Q: The target is a type II toxin-antitoxin system MqsR family toxin from Companilactobacillus, possibly one domain of it: MANPNDIKKVIEAIKKKRFFWKLSHRSKNYQTLSILGLGEEAIFNIIYNDLSWRDYSSGPLLDDHIPPIPGNIWIFGLTISNQKCYLKFQDKPSGIIMWISIHKQEYPLYLPYK

The starting design is a 79-residue minibinder: QFEFIFEDYNLSKEDKKKVAKQIYKIAKDLYPNLISSEEIKKHLSKAFKSAKGITDYLEYLKILLSAIDSLVEEERDEQ

This is the structural model for those sequences.
């Protein structure tokens, strides 16, 4: 479990790289955009403005692949347009911030600092 | 008048080749056991051709990096 200072640092770091945010082409992600009535840029702007260290759920985590794809994985819970959402990104060594998951929480998400 | 400010960021074809060579070097070091040098060259060459009209450095950089990350991500099993 990451401490608050590490979480604040990772949020600051990914926000500085806002131009390099990319949404993974997963059906759940696009279904969520459709349900919320938001485009990719709009949902990224909401995350950029609203994501806080207290929204942290877990990370840094290793990728599940064998061998693991490099880059720390971080998981957050954030309410977007009155929908509790599951947010997961991988901080790629290329410099890309890959948003693997942006979709509604289908199971309870533990937020240790809330 | 603001057009003159942005003209300083237009990439030449030679600048784009230099950037692609640097990204090739980075990709070889970042993913040595996941992707081959042949696959890296193939995907960067394809991205270079597809980015023919792109002159903005950051936009071009993102296109090339995304091509490498897509190669590494093709086996990701999320629906």
């Amino acid at each position: 479990m990451a401490n608050p200072n590490d979480i604040k640092k990772v949020i600051e770091a990914i926000k500085k790289k806002r131009f390099f945010w990319k949404l993974s082409h997963r059906s759940k992600n696009y279904q969520t955009l459709s349900i919320l009535g938001l485009g990719e840029e709009a949902i990224f702007n909401i995350i950029y403005n609203d994501l806080s260290w207290r929204d942290y759920s877990s990370g840094p985590l290793l990728d599940d692949h064998i061998p693991p794809i490099p880059g720390n994985i971080w998981i957050f819970g954030l309410t977007i347009s009155n929908q509790k959402c599951y947010l997961k990104f991988q901080d790629k060594p290329s410099g890309i911030i890959m948003w693997i998951s942006i979709h509604k929480q289908e199971y309870p998400l533990y937020l240790p600092y809330k | 008048q603001f057009e003159f400010i942005f003209e300083d960021y237009n990439l030449s074809k030679e600048d784009k080749k230099k950037v692609a060579k640097q990204i090739y070097k980075i990709a070889k070091d970042l993913y040595p056991n996941l992707i081959s040098s042949e696959e890296i060259k193939k995907h960067l060459s394809k991205a270079f051709k597809s980015a023919k009209g792109i002159t903005d450095y950051l936009e071009y950089l993102k296109i090339l990096l995304s091509a490498i990350d897509s190669l590494v991500e093709e086996e990701r099993d999320e629906q």

Where do they meet?

A: The binder's third helix runs from target F19 and F20, across strand residues K92, I96, M98 and I100, to target D63 and H65. The end of its first helix and the following loop meet target P67, P70, P93 and S94. Every structure and binding verdict here is computed rather than measured.

Q: Does Y31Q make the binder stick better?

A: No, predicted binding is worse. In the starting design, our incumbent, this loop tyrosine rests against target P70 and P93. Aromatic rings pair well with prolines, and glutamine probably gives up that fit, though the candidate cannot be placed reliably enough to tell.

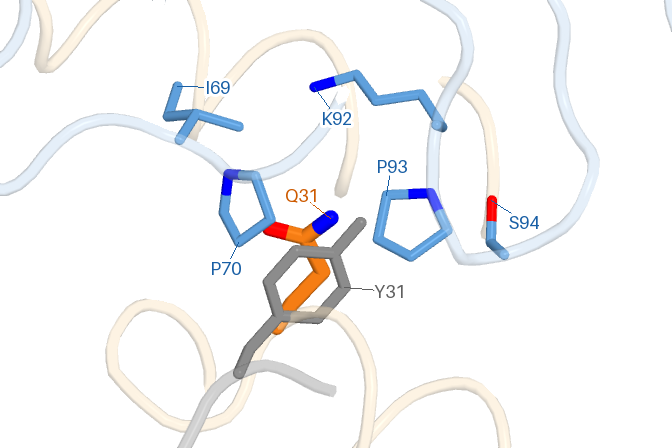
Y31Q is laid onto the earlier pose near target I69, P70, K92, P93 and S94, with the old side chain gray, the new orange and target residues blue. Each close-up shows one of several predicted models, with close polar atoms joined by dashes; some don't hold up in repeat predictions, and the text doesn't count them.

Q: Is L30V worth synthesizing for tighter binding?

A: No, it is predicted to bind worse. L30, in the first helix, touches target P93 and S94. The shorter valine may not reach them, but its pose is uncertain.

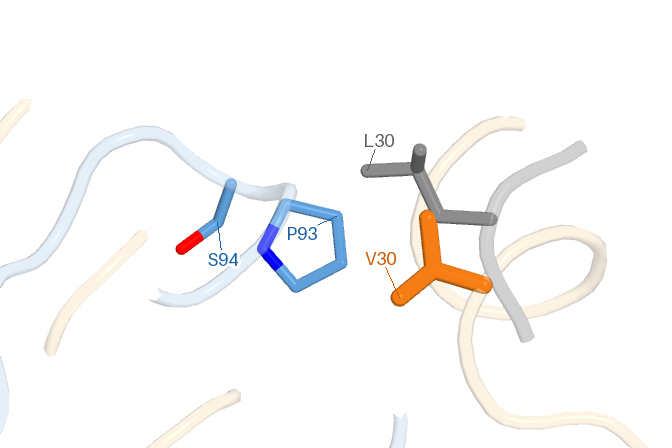
L30V is shown with target P93 and S94.

Q: True or false: L30K would outperform the incumbent.

A: False, it is expected to underperform, again without a trustworthy pose. Lysine has length but brings a charge. Together with valine, it suggests that this spot favors both leucine's reach and its nonpolar tip.

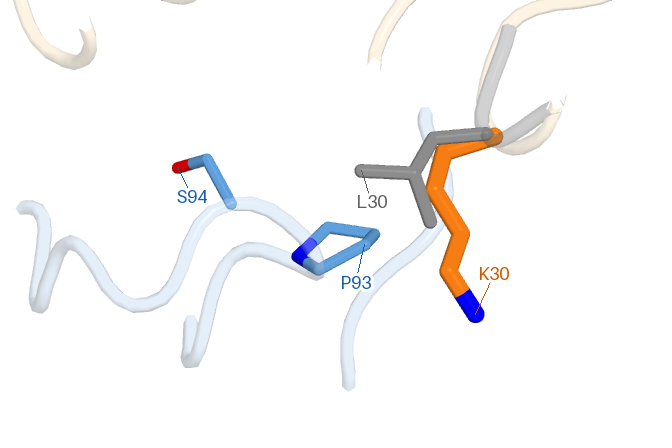
L30K is shown with target P93 and S94.

Q: Does L58R with S70D help or harm?

A: It helps greatly in the prediction and becomes the incumbent. Both replacements lie in the third helix. L58 touches target F19 and F20, while arginine keeps only F19. S70 just grazes target K22, whereas aspartate forms a salt bridge with it. Binder L34 also picks up target I69. The new charge pair is a plausible cause, but neither replacement is tested alone.

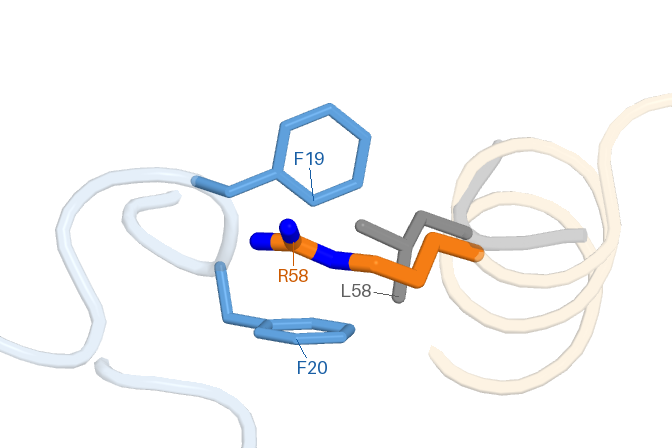
L58R is shown with target F19 and F20.

Q: Does V72Q with D77L hold the target more firmly?

A: No, far less firmly in the model. In the third helix, Q72 keeps valine's contact with target I69 and adds a hydrogen bond to target K92. L77 lies against target R26, which aspartate only brushes, and binder R76 loses target H65. A polar group beside isoleucine, or the loss of an acid near arginine, may outweigh the added contacts.

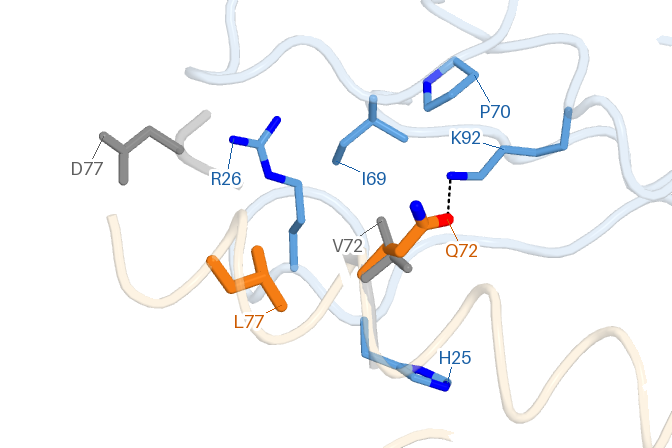
V72Q and D77L are shown with target R26, I69 and K92.

Q: Does Y31H with L34A improve the grip?

A: No, computed binding is much worse. In the binder's loop, Y31 covers target P70 and P93, and L34 covers target P67 and I69. Neither smaller replacement keeps a stable contact, and the binder shifts. This loop seems to need bulk to settle against the prolines.

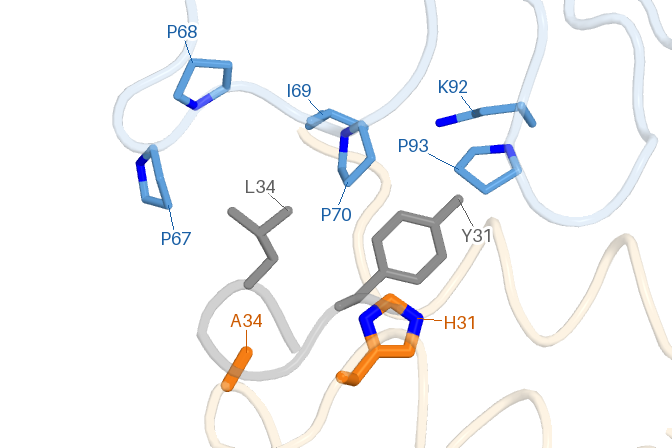
Y31H and L34A are shown with target P67, I69, P70 and P93.

Q: Is L65I with E78Y worth making?

A: Probably not; predicted binding looks unchanged, so the incumbent stays. In the third helix, I65 retains leucine's contacts with target S94 and I96 and adds target F20, so either nonpolar shape appears to fit. Binder position 78 makes no lasting contact as glutamate or tyrosine.

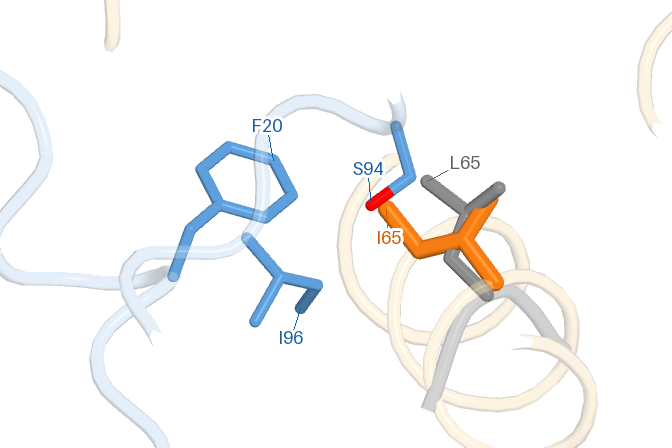
L65I is shown with target F20, S94 and I96.

Q: True or false: S66D with D70S would beat the incumbent.

A: False, it is predicted to fall far behind. Position 66, in the third helix, leans on target K22 either way, but position 70 drops from a salt bridge with that lysine to a hydrogen bond. Moving the acid back one turn does not recreate the charge pair, which suggests that its placement matters, although D66 could carry its own cost.

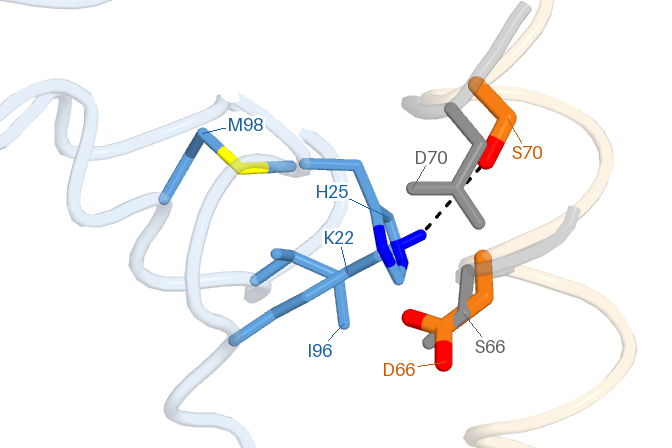
S66D and D70S are shown with target K22, H25, I96 and M98.

Q: Plainly, does L30A with E73R help or harm?

A: It harms modeled binding severely. A30 keeps target P93 but loses target S94. E73, in the third helix, pairs with target K92 and touches target M98, while arginine meets target H65 instead. The binder shifts, and its R76 loses a salt bridge to target D63, although its E74 gains one to target R26. Repulsion near target K92 may contribute, as may the loss of leucine.

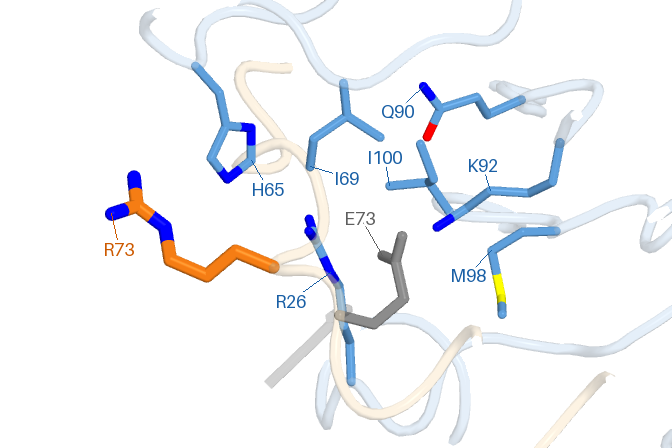
E73R is shown with target R26, H65, K92 and M98.

Q: Does F2Y leave the target more firmly bound?

A: No, less firmly, by prediction. F2, in the binder's opening loop, has no persistent target contact, and tyrosine only skims target P93. The contacts do not explain the loss.

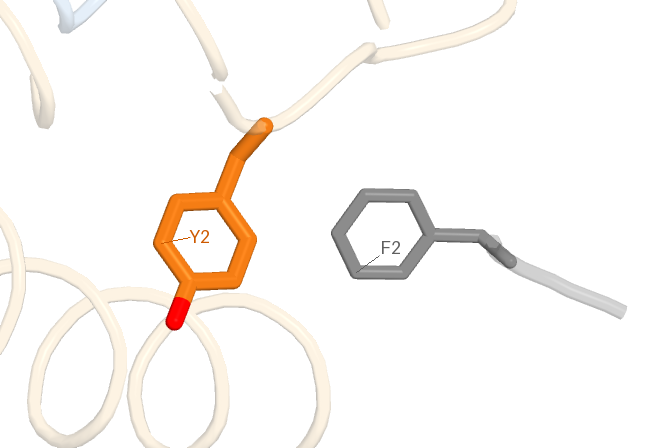
F2Y is shown with the old binder laid onto the new pose and no target residue close enough to draw.

Q: Does L34F make the binder stick better?

A: Yes, predicted binding improves, and this candidate becomes the incumbent. Leucine touches target P67 and I69, while phenylalanine also reaches target H65, P68 and P70. Binder Q79 gains target I66 as binder R76 leaves target H65. A broad, nonpolar ring seems well matched to this proline-rich target loop.

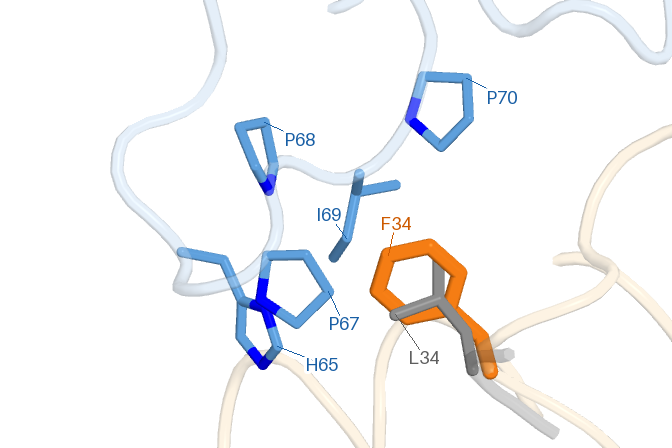
L34F is shown with target H65, P67, P68, I69 and P70.

Q: Is F34Y worth synthesizing?

A: No, it is expected to bind far worse. Tyrosine hydrogen-bonds to the backbone of target P67, P68 and I69, but gives up packing against target H65, P68 and P70. Binder L30 loses target S94, and binder Y31 loses target K92 and P93. Accommodating the hydroxyl may pull the whole loop out of its fit, despite new contacts from binder N33 and R76.

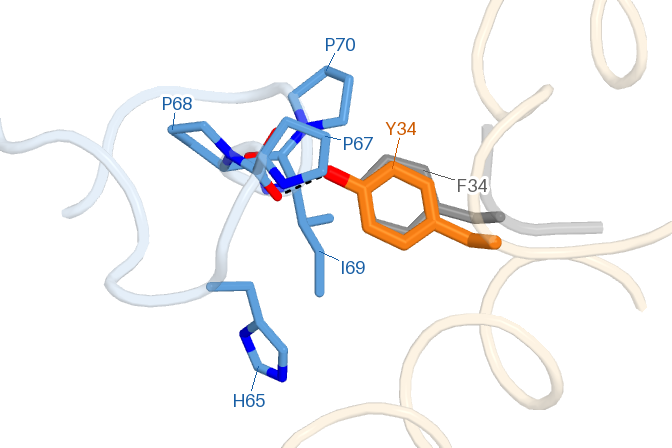
F34Y is shown with target H65, P67, P68, I69 and P70.

Q: True or false: D69E with D77N would outperform the incumbent.

A: True, according to the prediction, and both are carried forward. In the third helix, E69 keeps aspartate's packing against target K92 and I96 and its hydrogen bond to target S94. It adds a salt bridge to target K92, presumably through its longer reach, while binder E73 loses its own. N77 trades a salt bridge with target R26 for a hydrogen bond, and binder D70 gains a hydrogen bond to target H25. Neither replacement can be credited alone.

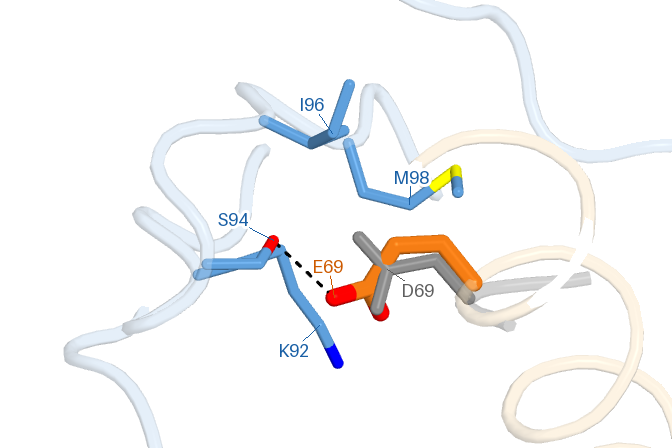
D69E is shown with target K92, S94, I96 and M98.

Q: Does F6T with K13L help or harm?

A: Neither, really; computed binding is about the same, and the incumbent stays. Binder position 6, in the opening loop, and position 13, in the first helix, make no sustained contact with the target before or after.

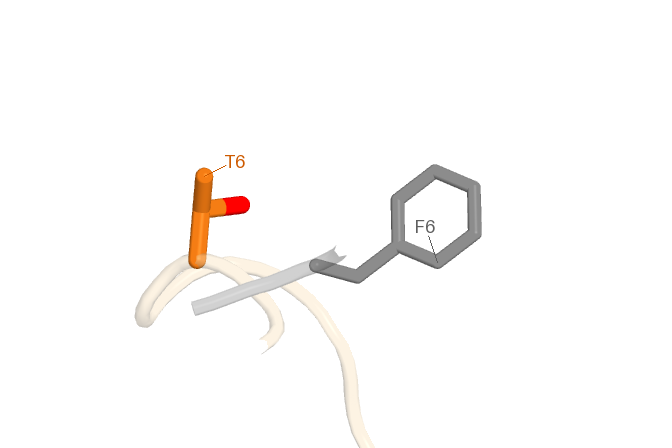
F6T is shown with the old binder laid onto the new pose and no target residue within drawing range.

Q: Does I26M with V72I hold the target more firmly?

A: No, about as firmly in the model, so neither is kept. M26 reaches from the first helix to target S94, a contact isoleucine lacks, and I72 touches target I69 as valine does. Meanwhile binder F34 loses target P68, and binder D70 and Q79 lose hydrogen bonds to target H25 and H65, respectively. Gains and losses may cancel.

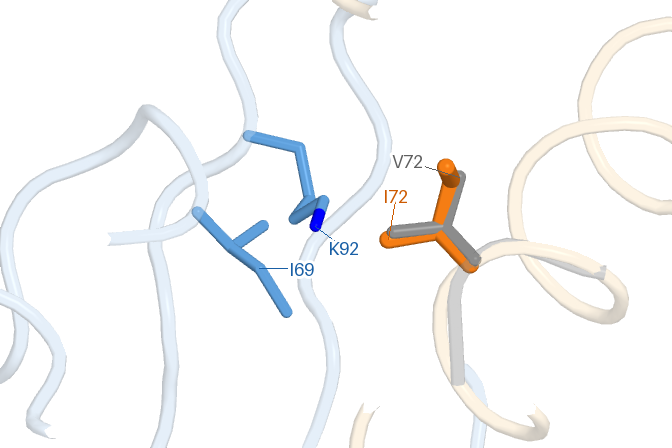
V72I is shown with target I69 and K92.

Q: Does V72I alone improve the grip?

A: No, predicted binding stays roughly where it is, and valine remains. Both side chains sit against target I69, and the extra carbon finds no new partner.

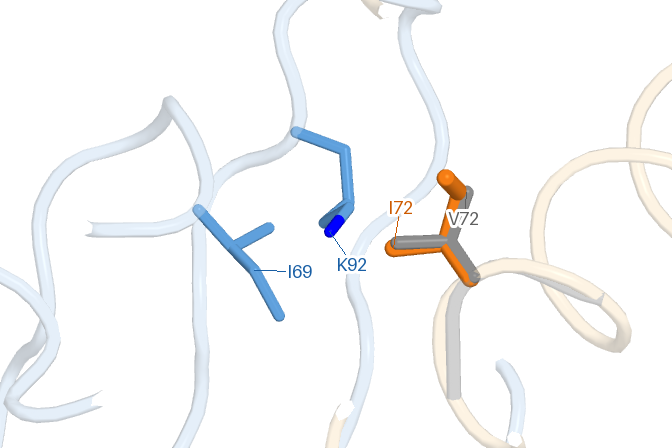
V72I is shown beside target I69 and K92.

Q: Is I23V with E38K worth making?

A: Probably not; modeled binding looks unchanged. These positions, in the binder's first and second helices, do not engage the target consistently in either form, which may be why even a charge reversal matters little.

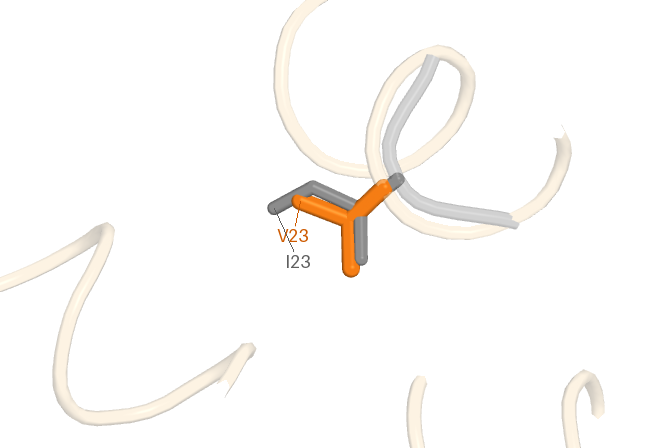
I23V is shown with no target residue near enough to draw.

Q: Which design comes out best overall?

A: The incumbent carrying L34F, L58R, D69E, S70D and D77N, which has a confidently modeled interface and is predicted to bind far better than the start: QFEFIFEDYNLSKEDKKKVAKQIYKIAKDLYPNFISSEEIKKHLSKAFKSAKGITDYREYLKILLSAIEDLVEEERNEQ

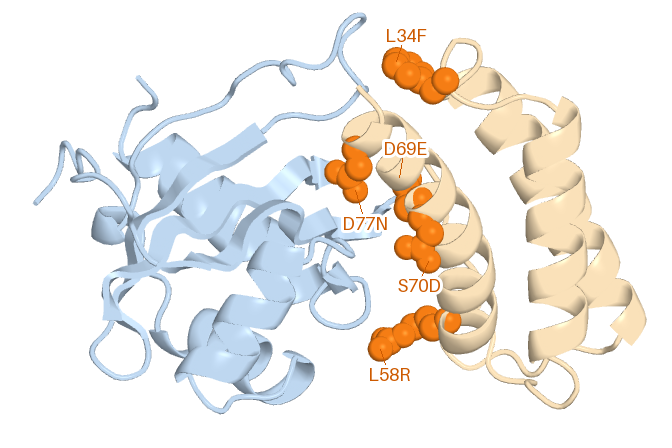
The final complex is shown with the target pale blue, the binder pale orange and side chains that differ from the start as orange spheres.

Q: What does this target want from a binder?

A: Against the target's prolines, the predictions favor substantial nonpolar or aromatic side chains: leucine at binder position 30, tyrosine at 31 and phenylalanine at 34. Along the third helix, they favor acids that reach the target's lysines, with E69 meeting target K92 and D70 meeting target K22. Those acids arrive alongside N77 and R58, so their individual shares are unresolved.

The modeled interface also rests on binder L61 and K62 at target F19 and F20, binder E73 at target S24 and M98, and binder R76 paired with target D63. Nonpolar side chains suit binder positions 65 and 72, where isoleucine is tolerated without evident gain.

The predictions argue against shrinking binder L30 or giving it a positive charge, putting glutamine at 31, or adding a hydroxyl to the ring at 34. Paired replacements also caution against small residues at 31 and 34, moving the acid from 70 to 66, glutamine at 72 with leucine at 77, and arginine at 73. Extra hydrogen bonds appear to be a poor trade when they disturb the packing against the prolines.